Fitting an antibody to acids and aromatic rings on a DUF1801 protein

A surface that mixes carboxylates with exposed aromatic rings makes conflicting demands. The acids need polar partners to replace the water they give up, while the rings offer nonpolar area to cover. Here an antibody Fv meets such a site on a DUF1801 domain-containing protein from Macrococcus. Every structure and effect described is predicted, and no binding measurement is involved.

Target: MNQETVYMDEFVSKLCDDKRTQFQQLYQLFKETSGYEGVLWGPSMVGFGEYHYEIDEKFEGDAPLVAFAIKKNKISLYLAPDNDERDVLLKSLGKHTVGKTCVYINQIEDIDTEVLKALIKSTMQYLKKKYQKT

Starting antibody: VH: QVQLQQSGAELVKPGASVKLSCTPSGFTKSNGRIQWVKQRPEQGLEWIGRIAPKKGRTKYDPKFQGKATITADTSSNTAYLQLSSLTSEDTAVYYCASPHEQLKPSGGFAYWGQGTTVTVSS VL: DIEMTQSPSSLGVSVGEKVTMSCKSSQNPPSFLDINKTYAWYQQKPGQSPKLLIYWASYRLSGVPDRFTGTGSGTDFTLTISSVKAEDLAVYYCQQQIGVRLTFGAGTKLELK

Predicted starting complex, target first:
């Protein structure tokens, strides 16, 4: 049994039908736009790509270039918040809210998926430029 | 079956150095990070540091900088822990451990070696 | 530095009792990505290597009995054993990992009354 597919398959199997449909649509959109397969980064976060970061010389680790998480009542989009282009693109995204680290949407139907693709590309380009080592 | 095989027990004199080994087998990829953990007799677990085998990046708990040196042999995927300037406080069991390859970030150490006892006595 | 406060240091129990132990992290790091903070629980019996029980705060590793439950978020985490069995007598360690750095708690020894 392939351990990589077991964790992702198990996570997907526990989603209710409407969330599973949202998951499949987001997964395909992120995969096609980023060019990476999705990998679980924690309990519910599906990440695409990887970079190595160092923050304030004490915090060092790895992170996905872009990611999403299906939550009980929201979808979290992980799109680097310090990317200035993000705020410009978000104005055209559709219904969303912004937290400290994430962009939140209720469902994929509430947003313009071409703008989400642009956000993904912009985030990846920003992080690759900022963290050239990965 | 995934295993981490550690080298045998060491009896060493104060001031000497020792080099311990940890050889993984049964992993589908050799990209796992090898962690080193110290446990003194009747004491808790202390993280020493880790090495990422492909790029060789190391990270140490500040408590062990200058004491521990972690290296790896990319051809055998064996990781090493060298301890220098040994004192009685270095008497402990030393474990190597590894997270599951599919968990990012690390979900914890799914695999542990059997431990290597180092005894420092004069 | 990360400090983990684990309590209690030891706990006397009877078979069949419910047991709860806790860990609290001193770290309040800036958090761009909360995924960089993970928590685990380990069991160690005398003369044995530690065994991972719980990862990502609340997920049981395959083969771990249902009586073990991890909960918590932020800086406060607990491990609960719903009905202790004799085979559960061990020392339990929590672990926090932030990025590449991690710290173990001091341990909670579970022993018979």

H: and L: mark the antibody's heavy and light chains, each numbered sequentially, and residues without a prefix belong to the target. Initially, CDR-H3 lies against Tyr7 and Trp41, while H:Arg33 and H:Lys59 pair with Asp62 and Glu60. Each candidate is compared with the reference, the best design so far.

The first candidate combines H:Arg33→Gln, H:Leu103→Asp, H:Lys104→Ser and L:Ile35→Gln, and is predicted to destabilize the complex. The old residues supplied salt bridges to Asp62 and Glu50 and packing against Tyr7, Trp41, Met45 and Pro64. No reliable binding arrangement emerges for their replacements. Removing positive charge and nonpolar surface together probably costs too much.

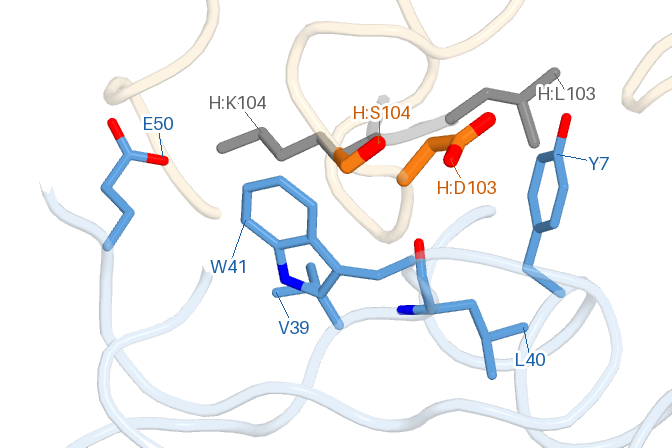
H:Lys104→Ser and H:Leu103→Asp near Tyr7, Trp41 and Glu50, with old side chains gray, new ones orange and target residues blue. These views use one predicted model apiece and draw its polar contacts as dashes; a bond that most other predictions lack is treated as absent in the text.

With H:Arg57→Tyr, L:Ile35→Leu and L:Val100→Leu, predicted stability falls. The tyrosine rests on His52 as arginine did, L:Leu35 keeps Met45 but trades Pro64 for Ala63, and L:Leu100 adds Gly61 to its Glu60 contact. Elsewhere H:Arg33 gains a salt bridge to Glu50, but H:Glu101 approaches Glu4, a repulsion that may contribute to the loss.

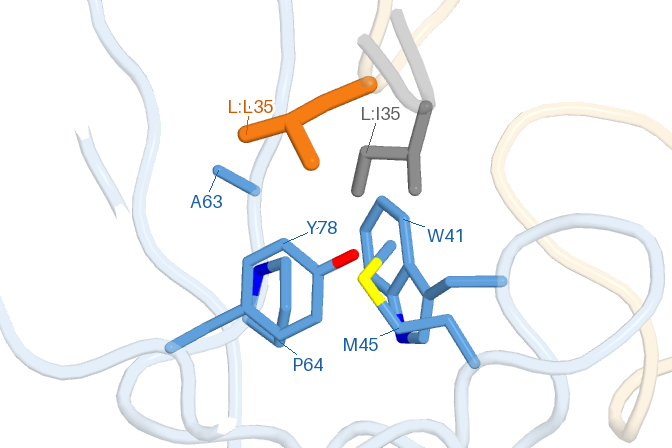
L:Ile35→Leu beside Trp41, Met45, Ala63 and Pro64.

L:Tyr59→Thr, in CDR-L2, leaves predicted stability about the same. The tyrosine lay against Pro43, whereas the shorter threonine makes no lasting contact, suggesting that this packing is worth little.

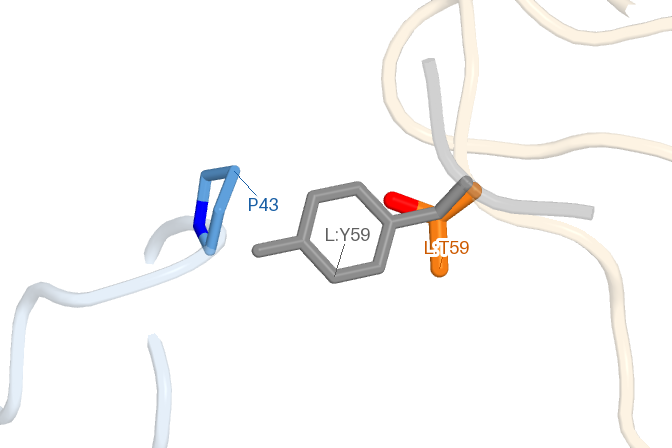
L:Tyr59→Thr and the target's Pro43.

A larger ring, L:Tyr59→Trp, makes no appreciable difference to the prediction. Tryptophan keeps Pro43 and reaches Phe11 too. The position appears indifferent to size, and the reference retains tyrosine.

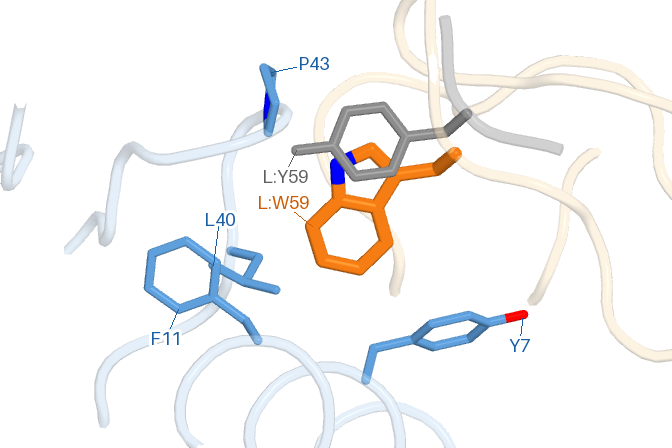
L:Tyr59→Trp with Tyr7, Phe11, Leu40 and Pro43.

Together, H:Arg33→Lys, L:Asp34→Gly, L:Gly99→Asn and L:Val100→Tyr are predicted to stabilize the complex. Lysine preserves the Asp62 salt bridge, and neither residue at L:34 holds on to the target. In CDR-L3, where glycine only grazed the surface, L:Asn99 hydrogen-bonds to the Lys58 backbone and packs against Phe59. L:Tyr100 still covers Glu60, without valine's backbone hydrogen bond. The new amide contact and the removal of an acid near an acidic site could both help, though neither is isolated. All four edits enter the reference.

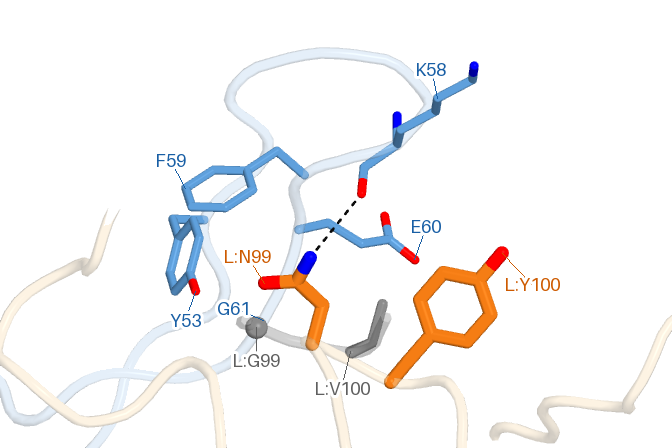
L:Gly99→Asn and L:Val100→Tyr alongside Tyr53, Lys58, Phe59, Glu60 and Gly61.

In CDR-H3, H:Gln102→Met is predicted to destabilize the complex. Glutamine hydrogen-bonded to the Glu4 backbone and, through its own main chain, to Leu40. Methionine packs against Gln3, Glu4 and Tyr7 but makes neither bond. Exposed backbone here seems to need a polar partner, which a thioether replaces poorly.

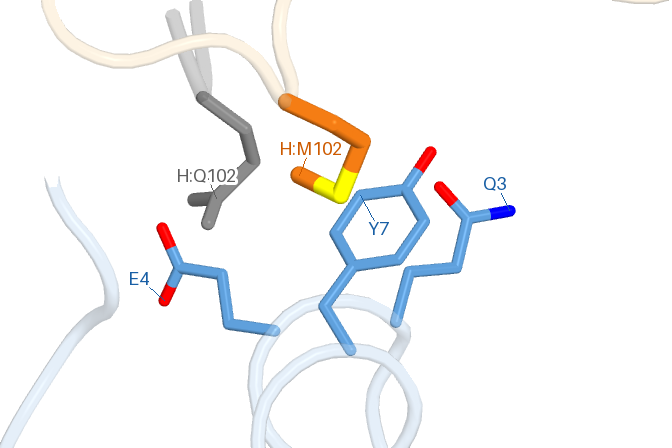
H:Gln102→Met near Gln3, Glu4 and Tyr7, with the old binder laid onto the new pose.

H:Gly26→Leu has essentially no predicted effect. This CDR-H1 position stays clear of the target with either residue. L:Tyr100 picks up contacts with His52 and Gly61, but the reference stands.

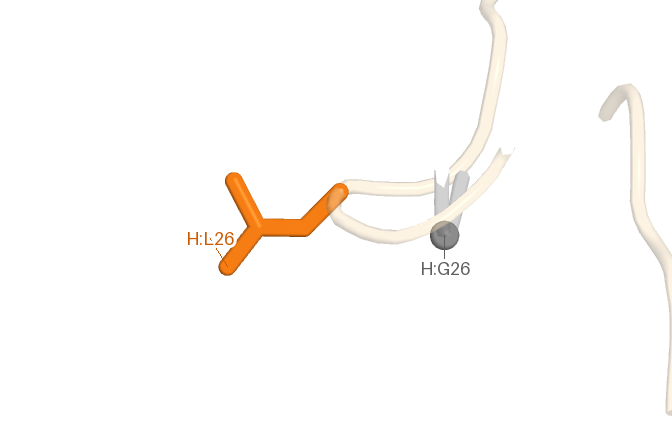
H:Gly26→Leu, with no target residue close enough to draw.

H:Pro105→Asn is predicted to stabilize the complex and is carried forward. Both residues pack against Trp41, so the differences lie elsewhere: L:Trp56 now reaches Trp41, L:Ser62 meets Tyr7, and H:Lys104 loses its backbone hydrogen bond to Gly42. Releasing proline's constraint may let CDR-H3 settle differently and bring the light chain closer.

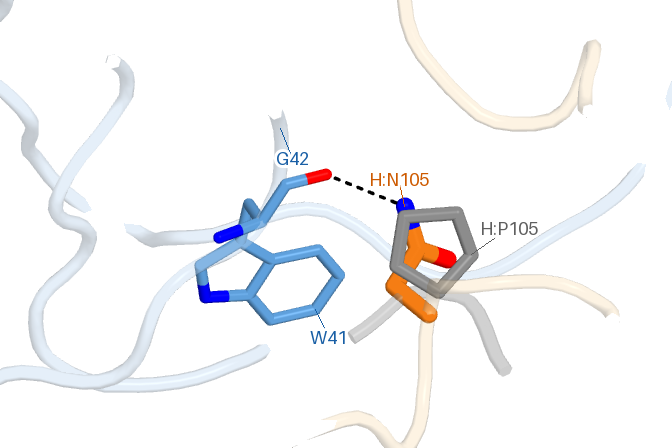
H:Pro105→Asn next to Trp41 and Gly42.

The combination of H:Lys55→Ser, H:Arg57→Tyr and L:Asn36→Ser raises predicted stability and becomes the reference. In CDR-H2, H:Tyr57 keeps arginine's packing on His52 and adds a hydrogen bond to Glu60, while H:55 remains out of contact. L:Ser36 gives up the bonds asparagine made in the reference to Tyr53 and the Asp62 backbone. Meanwhile H:Lys33 gains a salt bridge to Glu50. Tyrosine's ring and hydroxyl suit neighboring histidine and glutamate, but the same edit appeared in an earlier losing candidate, so context evidently matters.

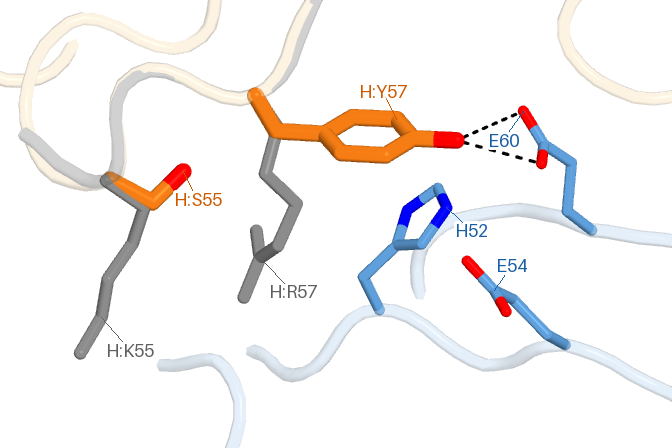
H:Arg57→Tyr and H:Lys55→Ser near His52, Glu54 and Glu60, with the old binder laid onto the new pose.

Next come H:Lys33→Arg, H:Lys59→His and H:Glu101→Ser, which are predicted to destabilize the complex. Lysine at H:33 bridged both Glu50 and Asp62, whereas arginine here holds only Asp62. Histidine, shorter and mostly neutral, loses the Glu60 salt bridge, and H:101 merely brushes Val39 either way. Weaker pairing with the target's acids is the likely cause.

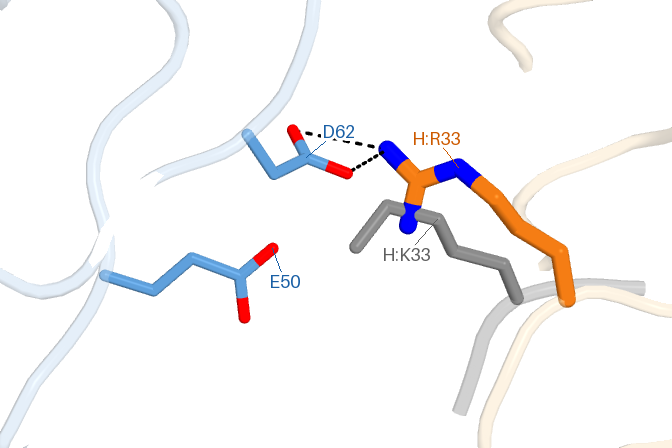
H:Lys33→Arg with Glu50 and Asp62.

Predicted stability also drops with L:Leu61→Trp. Leucine packed against Tyr7, but tryptophan finds no steady contact. Farther away, H:Tyr57 lets go of His52 and Glu60, and L:Ile35 of Met45, suggesting that the bulky ring shifts the whole fit.

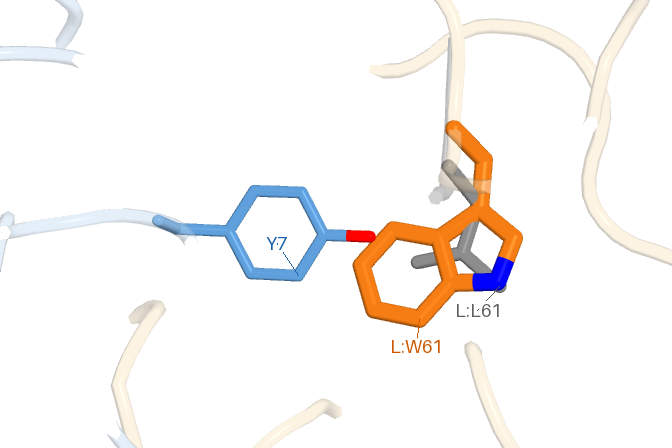
L:Leu61→Trp and the target's Tyr7.

A candidate carrying H:Asn105→Asp, L:Leu33→Ile, L:Ile35→Leu and L:Trp56→Tyr is predicted to destabilize the complex. The light-chain edits keep or add contacts: L:Ile33 reaches Pro64, L:Leu35 retains Trp41, Met45 and Ala63, and L:Tyr56 still covers Leu40 through Pro43, adding a hydrogen bond to the Leu40 backbone. H:Asp105, however, loses asparagine's packing on Trp41 and its bond to the Asp62 backbone. Aspartate has no side-chain hydrogen to donate and brings negative charge toward an acid, making it the main suspect, though it is not tested alone.

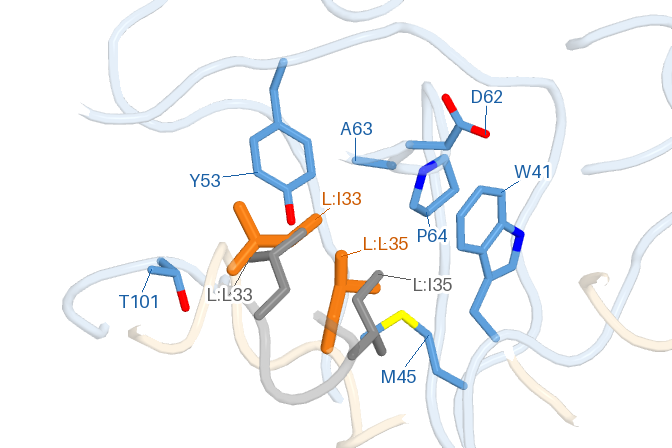
L:Ile35→Leu and L:Leu33→Ile with Trp41, Met45, Tyr53, Ala63 and Pro64.

For H:Lys104→Pro, the prediction is a more stable complex, and the edit joins the reference. Lysine packed against Val39 and Trp41, made a backbone hydrogen bond with Leu40 and paired with Glu50. Proline keeps only Val39, so the contacts do not explain the gain. Its ring may hold CDR-H3 in a suitable shape, while H:Lys33 already supplies a charge for Glu50.

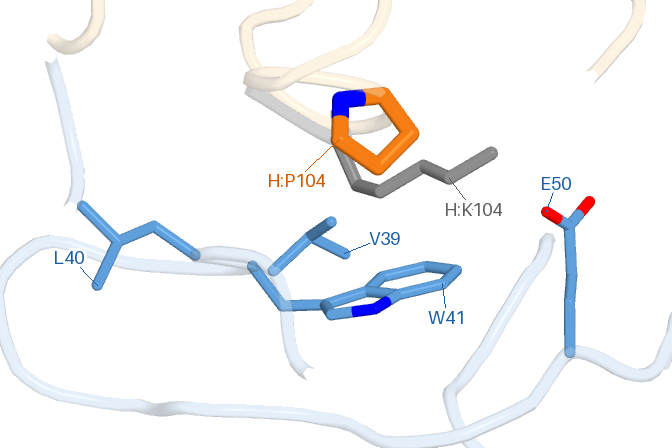
H:Lys104→Pro beside Val39, Leu40, Trp41 and Glu50.

L:Tyr100→Asn leaves the complex about as stable in the model. Asparagine keeps the Gly61 contact and the hydrogen bond to Asp62 but sheds the ring's packing on His52, Glu60 and Asp62. A new salt bridge between H:Arg50 and Asp62 may compensate. Tyrosine stays.

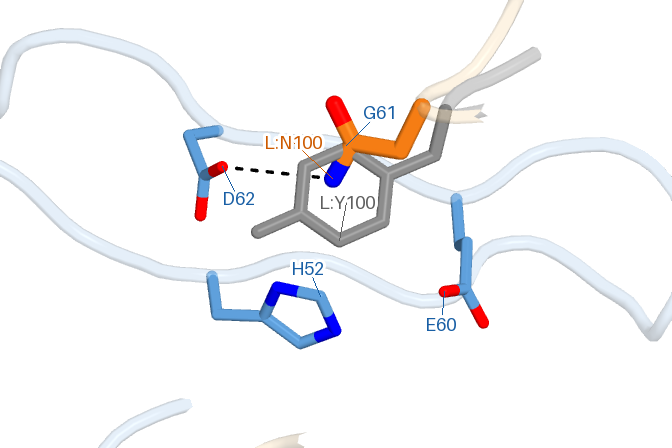
L:Tyr100→Asn with His52, Glu60, Gly61 and Asp62.

Little changes in predicted stability with H:Ala52→Asp. Alanine made no lasting contact, while aspartate sits near the like charge of Glu50. Solvent or nearby positive residues may soften the repulsion, and the edit is not kept.

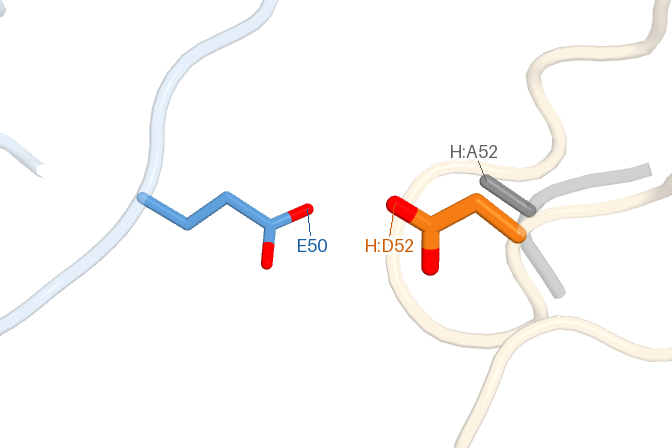
H:Ala52→Asp and the target's Glu50.

H:Ala110→Val is likewise predicted to be about neutral. Valine just grazes Tyr7, with which alanine had no steady contact. L:Tyr55 and L:Ser62 lose that residue while H:Thr28 gains a hydrogen bond to Glu4, perhaps an even trade. The reference is unchanged.

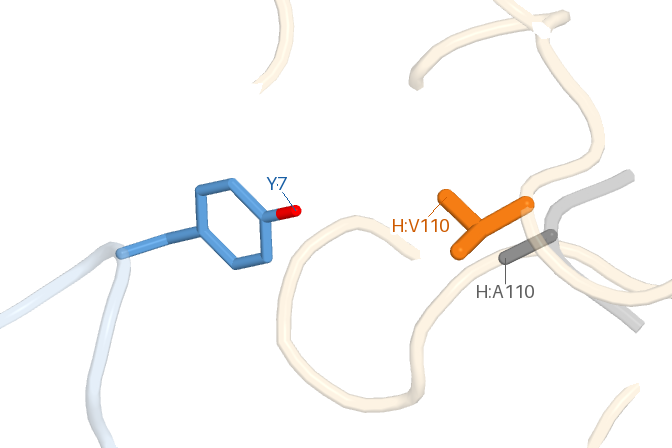
H:Ala110→Val near Tyr7.

The best design is therefore the reference established by H:Lys104→Pro, predicted to form a far more stable complex than the starting antibody, with a confidently modelled interface. It also carries H:Arg33→Lys, H:Lys55→Ser, H:Arg57→Tyr, H:Pro105→Asn, L:Asp34→Gly, L:Asn36→Ser, L:Gly99→Asn and L:Val100→Tyr.

Final antibody: VH: QVQLQQSGAELVKPGASVKLSCTPSGFTKSNGKIQWVKQRPEQGLEWIGRIAPKSGYTKYDPKFQGKATITADTSSNTAYLQLSSLTSEDTAVYYCASPHEQLPNSGGFAYWGQGTTVTVSS VL: DIEMTQSPSSLGVSVGEKVTMSCKSSQNPPSFLGISKTYAWYQQKPGQSPKLLIYWASYRLSGVPDRFTGTGSGTDFTLTISSVKAEDLAVYYCQQQINYRLTFGAGTKLELK

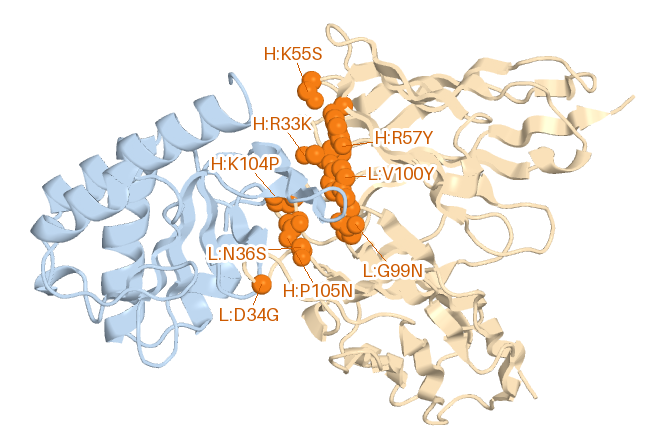
The final complex, with the target pale blue, the binder pale orange and side chains that differ from the start as orange spheres.

At this target's acidic patch, the predictions favor lysines at H:33 and H:59 to pair with Glu50, Asp62 and Glu60, supported by H:Tyr57 against His52. Exposed target backbone is served by neutral amides: H:Gln102 near the N-terminus, H:Asn105 at Trp41, and L:Asn99 at Lys58 and Glu60. The nonpolar surface is covered by H:Leu103 on Tyr7, L:Ile35 on Trp41 and Met45, and L:Trp56 across Leu40 through Pro43. Single edits give the clearest support to glutamine at H:102, proline at H:104, asparagine at H:105 and leucine at L:61, while L:59 and L:100 tolerate quite different sizes.

The predictions argue against replacing the H:102 amide with a nonpolar side chain or putting a bulky ring at L:61. Less certainly, because those edits came in groups, they also discourage removing the positive charge at H:33 or H:59 and placing acids at H:103 or H:105, where CDR-H3 meets the target's aromatic rings.